# Reshaping a nanobody's loops against Arabidopsis TCHQD

The target is TCHQD, a member of the glutathione S-transferase family from Arabidopsis thaliana. The binder is a nanobody (VHH) modelled against a largely helical patch of its surface.

Target sequence: MQLYHHPYSIDSQRVRLALEEKGIDYTSYHVNPITGKHMDPSFFRMNPNAKLPVFRNGSHIILDTIEIIEYLERIAEVSSGIEDATFNREVVEWMRKIREWESKLFTLAHIPDNRRLYVSKFLRMVVIARMAESPDLASAYHRKLREAYDTEDKLKDPGALRRSKDHLLRLLDEVETKLEGTTYLAGNEFSMADVMLIPVLARLSLLDLEEEYISSRKNLAEYWALVRRRPSYKKVIGRYFNGWRKYATLVKTWMFVRVRSLLRKY

Starting nanobody: QVQLQESGGGLVQPGGSLRLSCAASGFTFSSYAMSWVRQAPGEGREWVSSISGSGGSTYYADSVKGRFTIARDNVKNTLYLLMDSLKSDDTAVYYCARDYRYSGYYDSYFDYWGQGTQVTVSS

Predicted starting complex, target first:
Amino acid sequence: MQLYHHPYSIDSQRVRLALEEKGIDYTSYHVNPITGKHMDPSFFRMNPNAKLPVFRNGSHIILDTIEIIEYLERIAEVSSGIEDATFNREVVEWMRKIREWESKLFTLAHIPDNRRLYVSKFLRMVVIARMAESPDLASAYHRKLREAYDTEDKLKDPGALRRSKDHLLRLLDEVETKLEGTTYLAGNEFSMADVMLIPVLARLSLLDLEEEYISSRKNLAEYWALVRRRPSYKKVIGRYFNGWRKYATLVKTWMFVRVRSLLRKY
Amino acid sequence: QVQLQESGGGLVQPGGSLRLSCAASGFTFSSYAMSWVRQAPGEGREWVSSISGSGGSTYYADSVKGRFTIARDNVKNTLYLLMDSLKSDDTAVYYCARDYRYSGYYDSYFDYWGQGTQVTVSS
Repeated sequence: MQLYHHPYSIDSQRVRLALEEKGIDYTSYHVNPITGKHMDPSFFRMNPNAKLPVFRNGSHIILDTIEIIEYLERIAEVSSGIEDATFNREVVEWMRKIREWESKLFTLAHIPDNRRLYVSKFLRMVVIARMAESPDLASAYHRKLREAYDTEDKLKDPGALRRSKDHLLRLLDEVETKLEGTTYLAGNEFSMADVMLIPVLARLSLLDLEEEYISSRKNLAEYWALVRRRPSYKKVIGRYFNGWRKYATLVKTWMFVRVRSLLRKY
Repeated sequence: QVQLQESGGGLVQPGGSLRLSCAASGFTFSSYAMSWVRQAPGEGREWVSSISGSGGSTYYADSVKGRFTIARDNVKNTLYLLMDSLKSDDTAVYYCARDYRYSGYYDSYFDYWGQGTQVTVSS
């Protein structure tokens, strides 16, 4: 089983947490989307939405995070001989609800405009180069280019940003209420609903927003402390949010983008 | 509320083709897997085909693989089944079903059903 992902992608973290909690072995391939590697034609043919993660098991290629998690649930069910996915309707509803919050717009709104625009320009130039190199994929690349402009337009719209924040606040309030009665999101046992939520909380921590969004909610704060002690969290997220790995990743990515821009090699 | 309405059924000769449609409303269509399930006279329901919420993954029963094609249009909120090389064994009422899950497999996780459309293949 292969996973193409990036350690700082929310959806990549969701799939990796699921793999680790189920004890499923996989081969990890890092693809940094800021460098434009996810737009290379060979990768793009397999994944025309150019989104991470990409999961592969033999001839099975699965691109959707919830679809990957549901596939992993089925594999674990077959291996154990215990049917369990149908009895956890609450888990599936939480997964769908948590997915509906758009983390990209929220994240980008917390990045300085000059850096965001520099990377956005670089990635647009990569897309334009790939269109010229692969005419058979031009329609799909043009769609990605349009998506980039649409995102920039939304960042200029205070209403869109406020709606994204309000959506997150409603989600976290609902989670806070649920955790009053249970240890984990969908009951007293860890589930795939927690796998979907933990990377949202980790993103808030990465953006230095814990006090505003997490600590202000007693049950959520206790939950956040609890889940960070899990081996899966430490391996998938904690390992990359601490110290030299975070710094090294930032430096390598920035140097790559700067060098390629200076050499005009997109 | 959740509504599923099938159309496009009818009488066709063996070897013929039909295109079934299912108009969906009352829910976020792209968030759910969709399936076609058929029921021949006097028989139980038989899963035919499934498609994931995005349309990226498709699954077929062995009895229809290579002859039937499932598709969806998430802009028009419509599910399709293109049936080619029809056989008398394909005679059934065809139902559009919403899978509770996103990925859609042959397992029975269907929470909403249409009223069905009759397909009759006769010489």

One side of the target site is rich in acids (D64, E67, E70, E73, E77), with I66, Y71 and R74 among them. A loop carrying E83, F87 and N88 leads to a more basic helical stretch with R89, V92, R96 and R99.

The nanobody's residues are numbered sequentially, without an antibody scheme. At the start, its CDR3 lays Y100 against target R89 and V92, Y102 against D64, I66, E67 and R99, and Y105 against R74. Binder S103 hydrogen-bonds to target E70, and binder D111 forms a salt bridge with R89. CDR1 rests on target R96, while CDR2 reaches E67.

Nothing here is measured in a lab: the structures are predicted, and each effect is judged by how the model scores the interface. Each mutant is compared with the parent, meaning the best design so far.

## Mutant 1: Y105S, S108E, Y109W

This mutant ranks far worse than the starting nanobody. Serine at 105 removes the ring that lies against target R74, while tryptophan enlarges a residue that only grazes target A85. Binder S108 has no regular partner to lose. The model cannot place the mutant reliably, so the missing ring is only one possible cause.

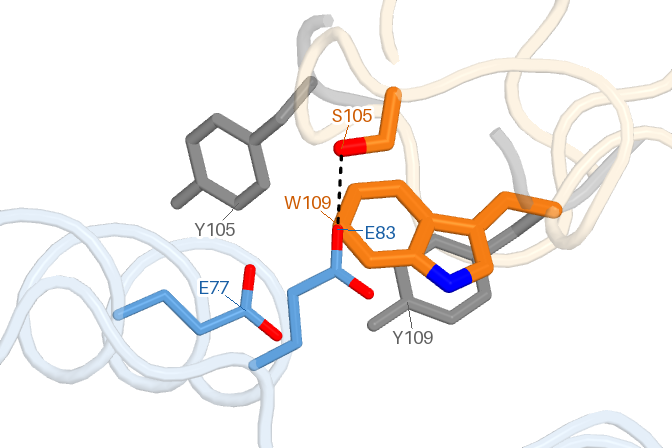
Y109W and Y105S near target E77 and E83, with the old binder overlaid on the new pose, old side chains in gray, new ones in orange and target residues in blue. The close-ups each come from a single predicted structure, whose polar contacts are dashed; the discussion ignores those that don't recur across predictions.

## Mutant 2: D99E, Y105S, S108E

Predicted binding is sharply reduced. D99E adds one methylene to a CDR3 acid that does not consistently touch the target, and binder Y105 again gives up its ring beside target R74. No dependable binding mode emerges, and the starting design remains the parent.

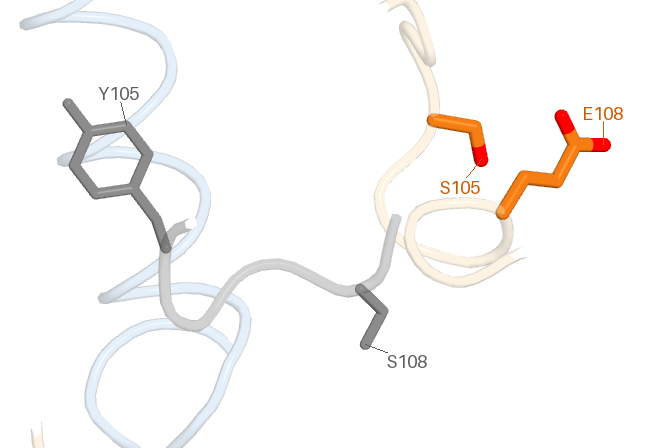
Y105S and S108E, with the old binder overlaid on the new pose and no target residue near enough to draw.

## Mutant 3: S57N, Y59F, Y100D

The calculation disfavors this combination. In the parent, S57 hydrogen-bonds to target E67, Y59 has no lasting contact, and Y100 covers target R89 and V92. Aspartate might seem a match for the nearby arginines, but it offers little nonpolar surface for a valine or an arginine's hydrocarbon stem. That may contribute to the loss, although the mutant's placement is uncertain and the CDR2 substitutions could share the blame.

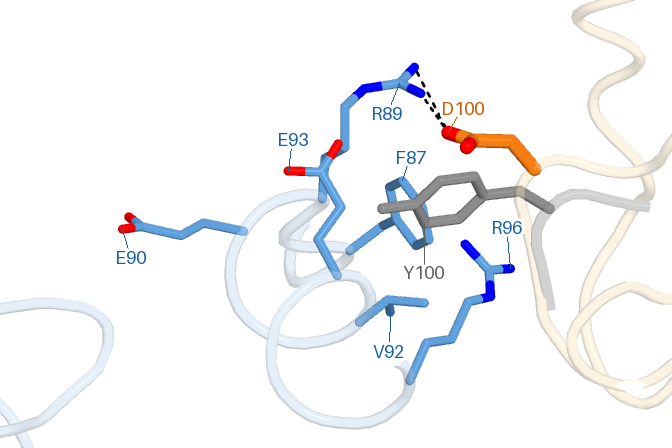
Y100D among target F87, R89, V92, E93 and R96.

## Mutant 4: Y100W, Y105S, S108E

Predicted binding is improved, and all three substitutions enter the new parent. Binder W100 keeps the contacts with target R89 and V92 and the backbone hydrogen bond to R96, and its larger indole also reaches N88. Binder S105 only brushes target R74, and E108 finds no regular partner.

Y105S and S108E also appear in two mutants that rank far worse, so tryptophan is the likeliest source of the gain, though it is not tested alone here.

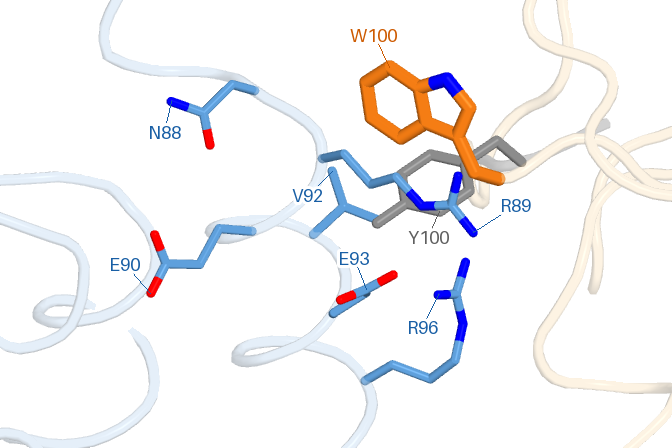
Y100W beside target N88, R89, V92 and R96.

## Mutant 5: S54Y, W100Y

By the score, this pair is far inferior to the new parent. S54Y puts a bulky ring where a small CDR2 hydroxyl bonds to target E67, and W100Y removes the indole spanning target N88, R89 and V92. Either could hurt, and the predicted complex is too uncertain to tell them apart.

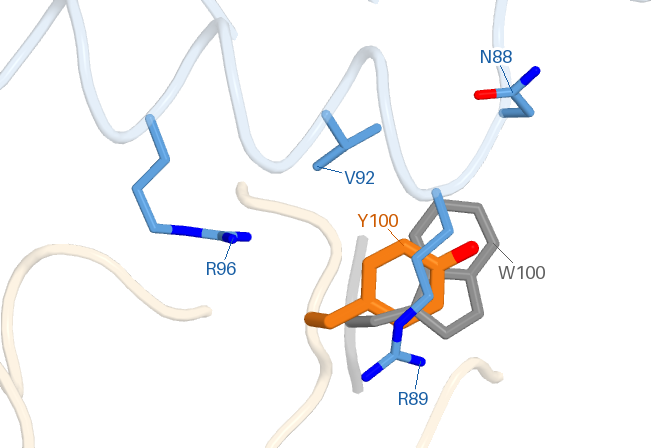
W100Y beside target N88, R89, V92 and R96.

## Mutant 6: G53S, E108P

These substitutions are expected to reduce affinity greatly. Neither parent residue holds a persistent contact and the mutant has no trustworthy pose, so contacts do not explain the result. Proline restricts the backbone and removes an amide hydrogen, which might disturb the shape of CDR3.

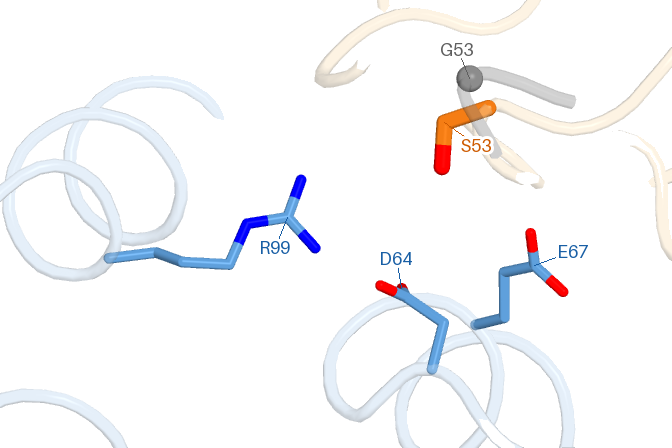
G53S near target D64, E67 and R99.

## Mutant 7: G53S, W100Y

The mutant ranks far below the parent. Binder G53 has no stable contact to give up, whereas W100 lies across target N88, R89 and V92. The model again fails to settle on a placement. Mutants 5 and 7 share the return to tyrosine, which suggests that this parent depends on the indole.

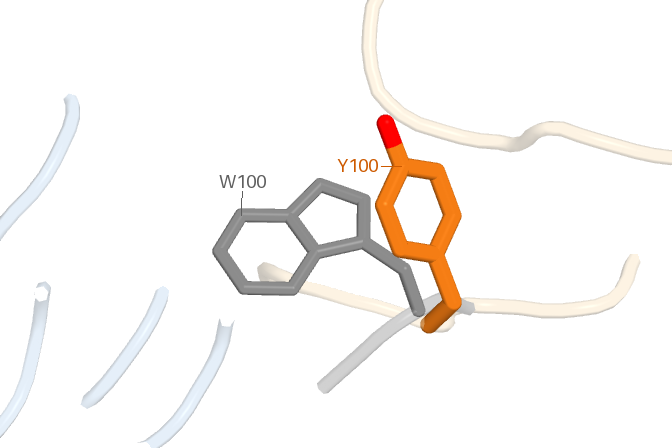
W100Y, with the old binder superposed on the new pose and no target residue within drawing range.

## Mutant 8: W100F

On its own, W100F is strongly disfavored by the calculation. Phenylalanine is aromatic and hydrophobic, yet the complex can no longer be modelled with confidence. This isolates position 100. A reasonable inference is that one ring cannot cover target N88, R89 and V92 as well as tryptophan's fused pair. Mutant 4 remains the parent.

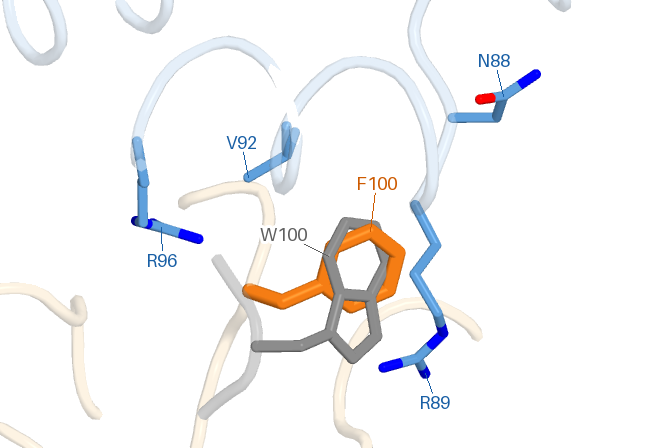
W100F beside target N88, R89, V92 and R96.

## Mutant 9: S105Y, Y106W

Predicted binding is greatly improved, and both substitutions are carried forward. Where serine only skims target R74, the restored Y105 nestles among target E67, E70, Y71 and R74. It hydrogen-bonds to the backbone of E67, and its own backbone bonds to R74. Binder position 106, previously without a regular contact, now sets an indole against target E70, R74 and F87 and hydrogen-bonds to E77.

Both side chains combine a broad face with a hydrogen-bond donor, which plausibly suits a surface of long, charged residues. Y105 does much more here than in the starting design, so the neighboring rings may cooperate, and neither can take sole credit. The gain comes even though binder S52 and S54 lose their contacts with target E67, and binder R101 loses its salt bridge to E70.

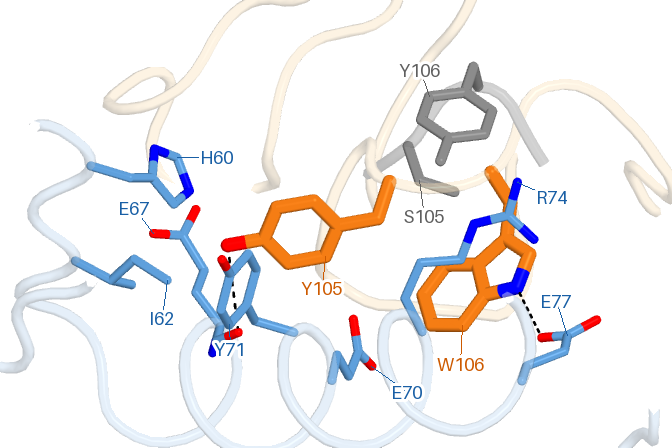
S105Y and Y106W near target E67, E70, Y71, R74 and E77, with the old binder overlaid on the new pose.

## Mutant 10: S35N, G53S

Predicted binding is essentially unchanged, so the parent stays. N35 in CDR1, like the serine it replaces, has no consistent target partner. Binder S53 and its neighbor S54 gain side-chain and backbone hydrogen bonds to target E67, while binder Y102 trades contacts with target E67 and R99 for one with V92. The gains and losses may cancel, or the new bonds may be worth little more than the bonds to water they replace.

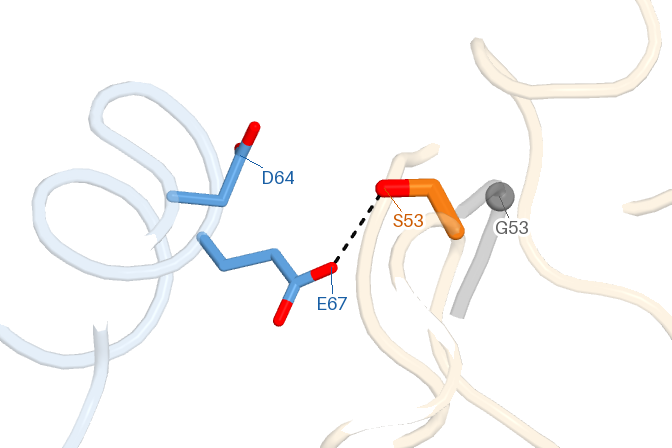
G53S beside target D64 and E67.

## Mutant 11: Y109E

This single substitution ranks slightly better and joins the parent. The tyrosine makes only glancing contact with target E83, and the glutamate now sits near that same acid. Like charges should repel, so the contacts do not account for this small gain.

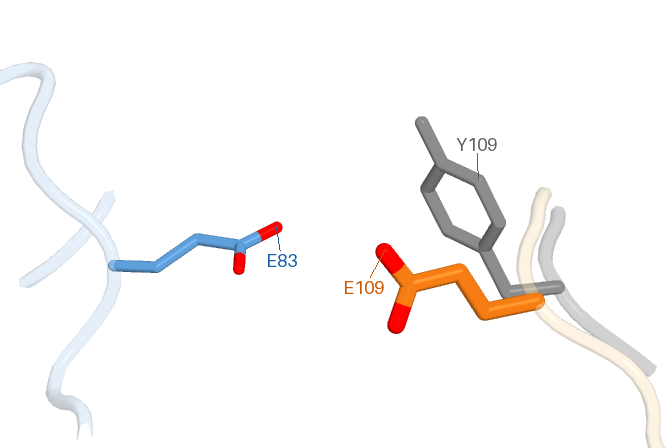
Y109E next to target E83.

## Mutant 12: W100Y, Y105S, E109Y

A large drop in affinity is predicted. The mutant shrinks W100, which in this parent touches target F87 as well as N88, R89 and V92. It also strips the Y105 ring from its place among target E67, E70, Y71 and R74, and no reliable pose remains. Since exchanging tyrosine and glutamate at 109 has only a slight effect alone, the other two substitutions probably account for most of the drop.

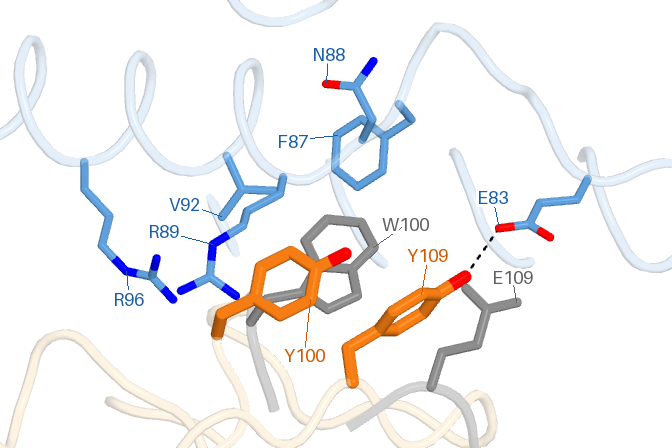
W100Y and E109Y with target E83, F87, N88, R89, V92 and R96.

## Mutant 13: G53S, D107K

The calculation rates this mutant about level with the parent, and it is not kept. Binder S53 and S54 again hydrogen-bond to target E67, while position 107 forms no lasting contact with either charge. Binder R101 gains a contact with target E70, but it and W100 let go of target F87, and binder Y102 leaves E67. Once more, extra bonds from CDR2 bring no net benefit.

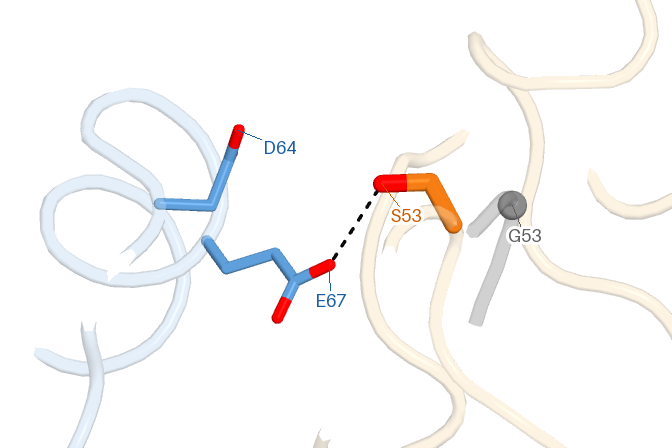
G53S with target D64 and E67.

## Mutant 14: S52W, W100D, S103N

This set is far inferior by the score. All three positions contact the target in the parent: S52 hydrogen-bonds to E67, W100 covers the patch from F87 to V92, and S103 holds E70 through both side chain and backbone. Enlarging the serines may crowd those bonds, and aspartate lacks the indole's broad surface. The modelled placement is unreliable, so the loss cannot be divided among them.

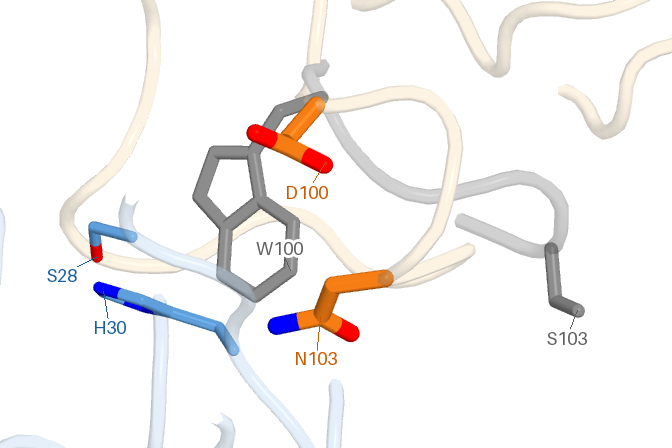
W100D and S103N near target S28 and H30, with the old binder superposed on the new pose.

## Mutant 15: S57I, G104N, D107K

Predicted binding is reduced. Binder I57 reaches target I62 where serine only grazes E67, K107 gains a salt bridge to target E77, and CDR2 adds contacts with E67. Against that, binder W100 and R101 lose target F87, and binder Y102 loses E67. N104 picks up no regular partner, and replacing glycine between binder S103 and Y105 may strain the loop, although that substitution is not isolated.

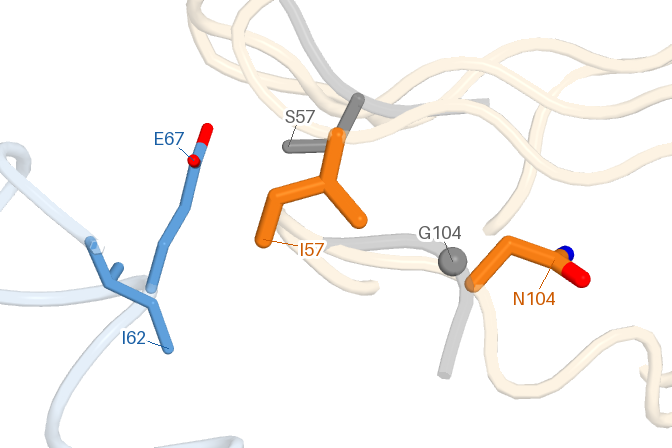
S57I and G104N near target I62 and E67.

## The resulting nanobody

The best design overall is mutant 11, which ranks far better than the start and has a confidently predicted interface. It carries Y100W, Y106W, S108E and Y109E, with position 105 back at its original tyrosine.

Final sequence: QVQLQESGGGLVQPGGSLRLSCAASGFTFSSYAMSWVRQAPGEGREWVSSISGSGGSTYYADSVKGRFTIARDNVKNTLYLLMDSLKSDDTAVYYCARDWRYSGYWDEEFDYWGQGTQVTVSS

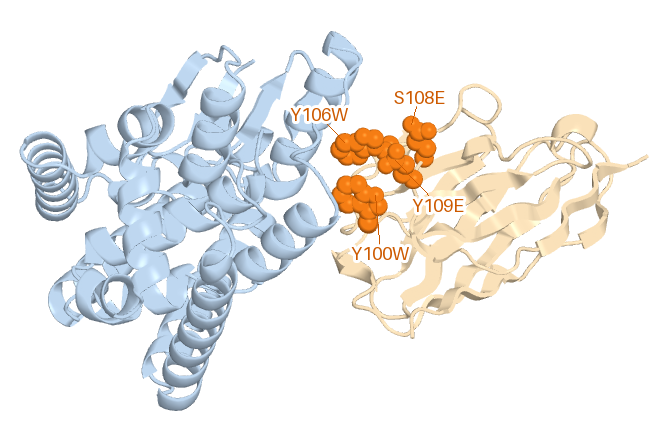
The whole final complex, with the target in pale blue, the binder in pale orange and the side chains that differ from the start as orange spheres.

## What this target wants from a binder

The predictions favor a CDR3 that presents large aromatic side chains to both sides of the site. The clearest preference is tryptophan at 100, over target F87, N88, R89 and V92. Tyrosine at 105 and tryptophan at 106 are favored as a pair, contacting target E70 and R74 while hydrogen-bonding to E67 and E77. Binder Y102 and S103 also hold target E70, and binder D111 pairs with R89, though none of these three is varied alone. Glutamate is slightly preferred to tyrosine at 109, while E108 has no demonstrated benefit of its own.

The calculations argue against a smaller side chain at 100 and, less directly, against serine at 105. Proline at 108 and asparagine at 104 deserve caution, though each appears only with other substitutions. Mutants that add CDR2 hydrogen bonds to target E67 or a salt bridge to E77 while giving up aromatic contacts rank no better, so the predictions favor keeping the CDR3 rings seated before adding polar contacts around them.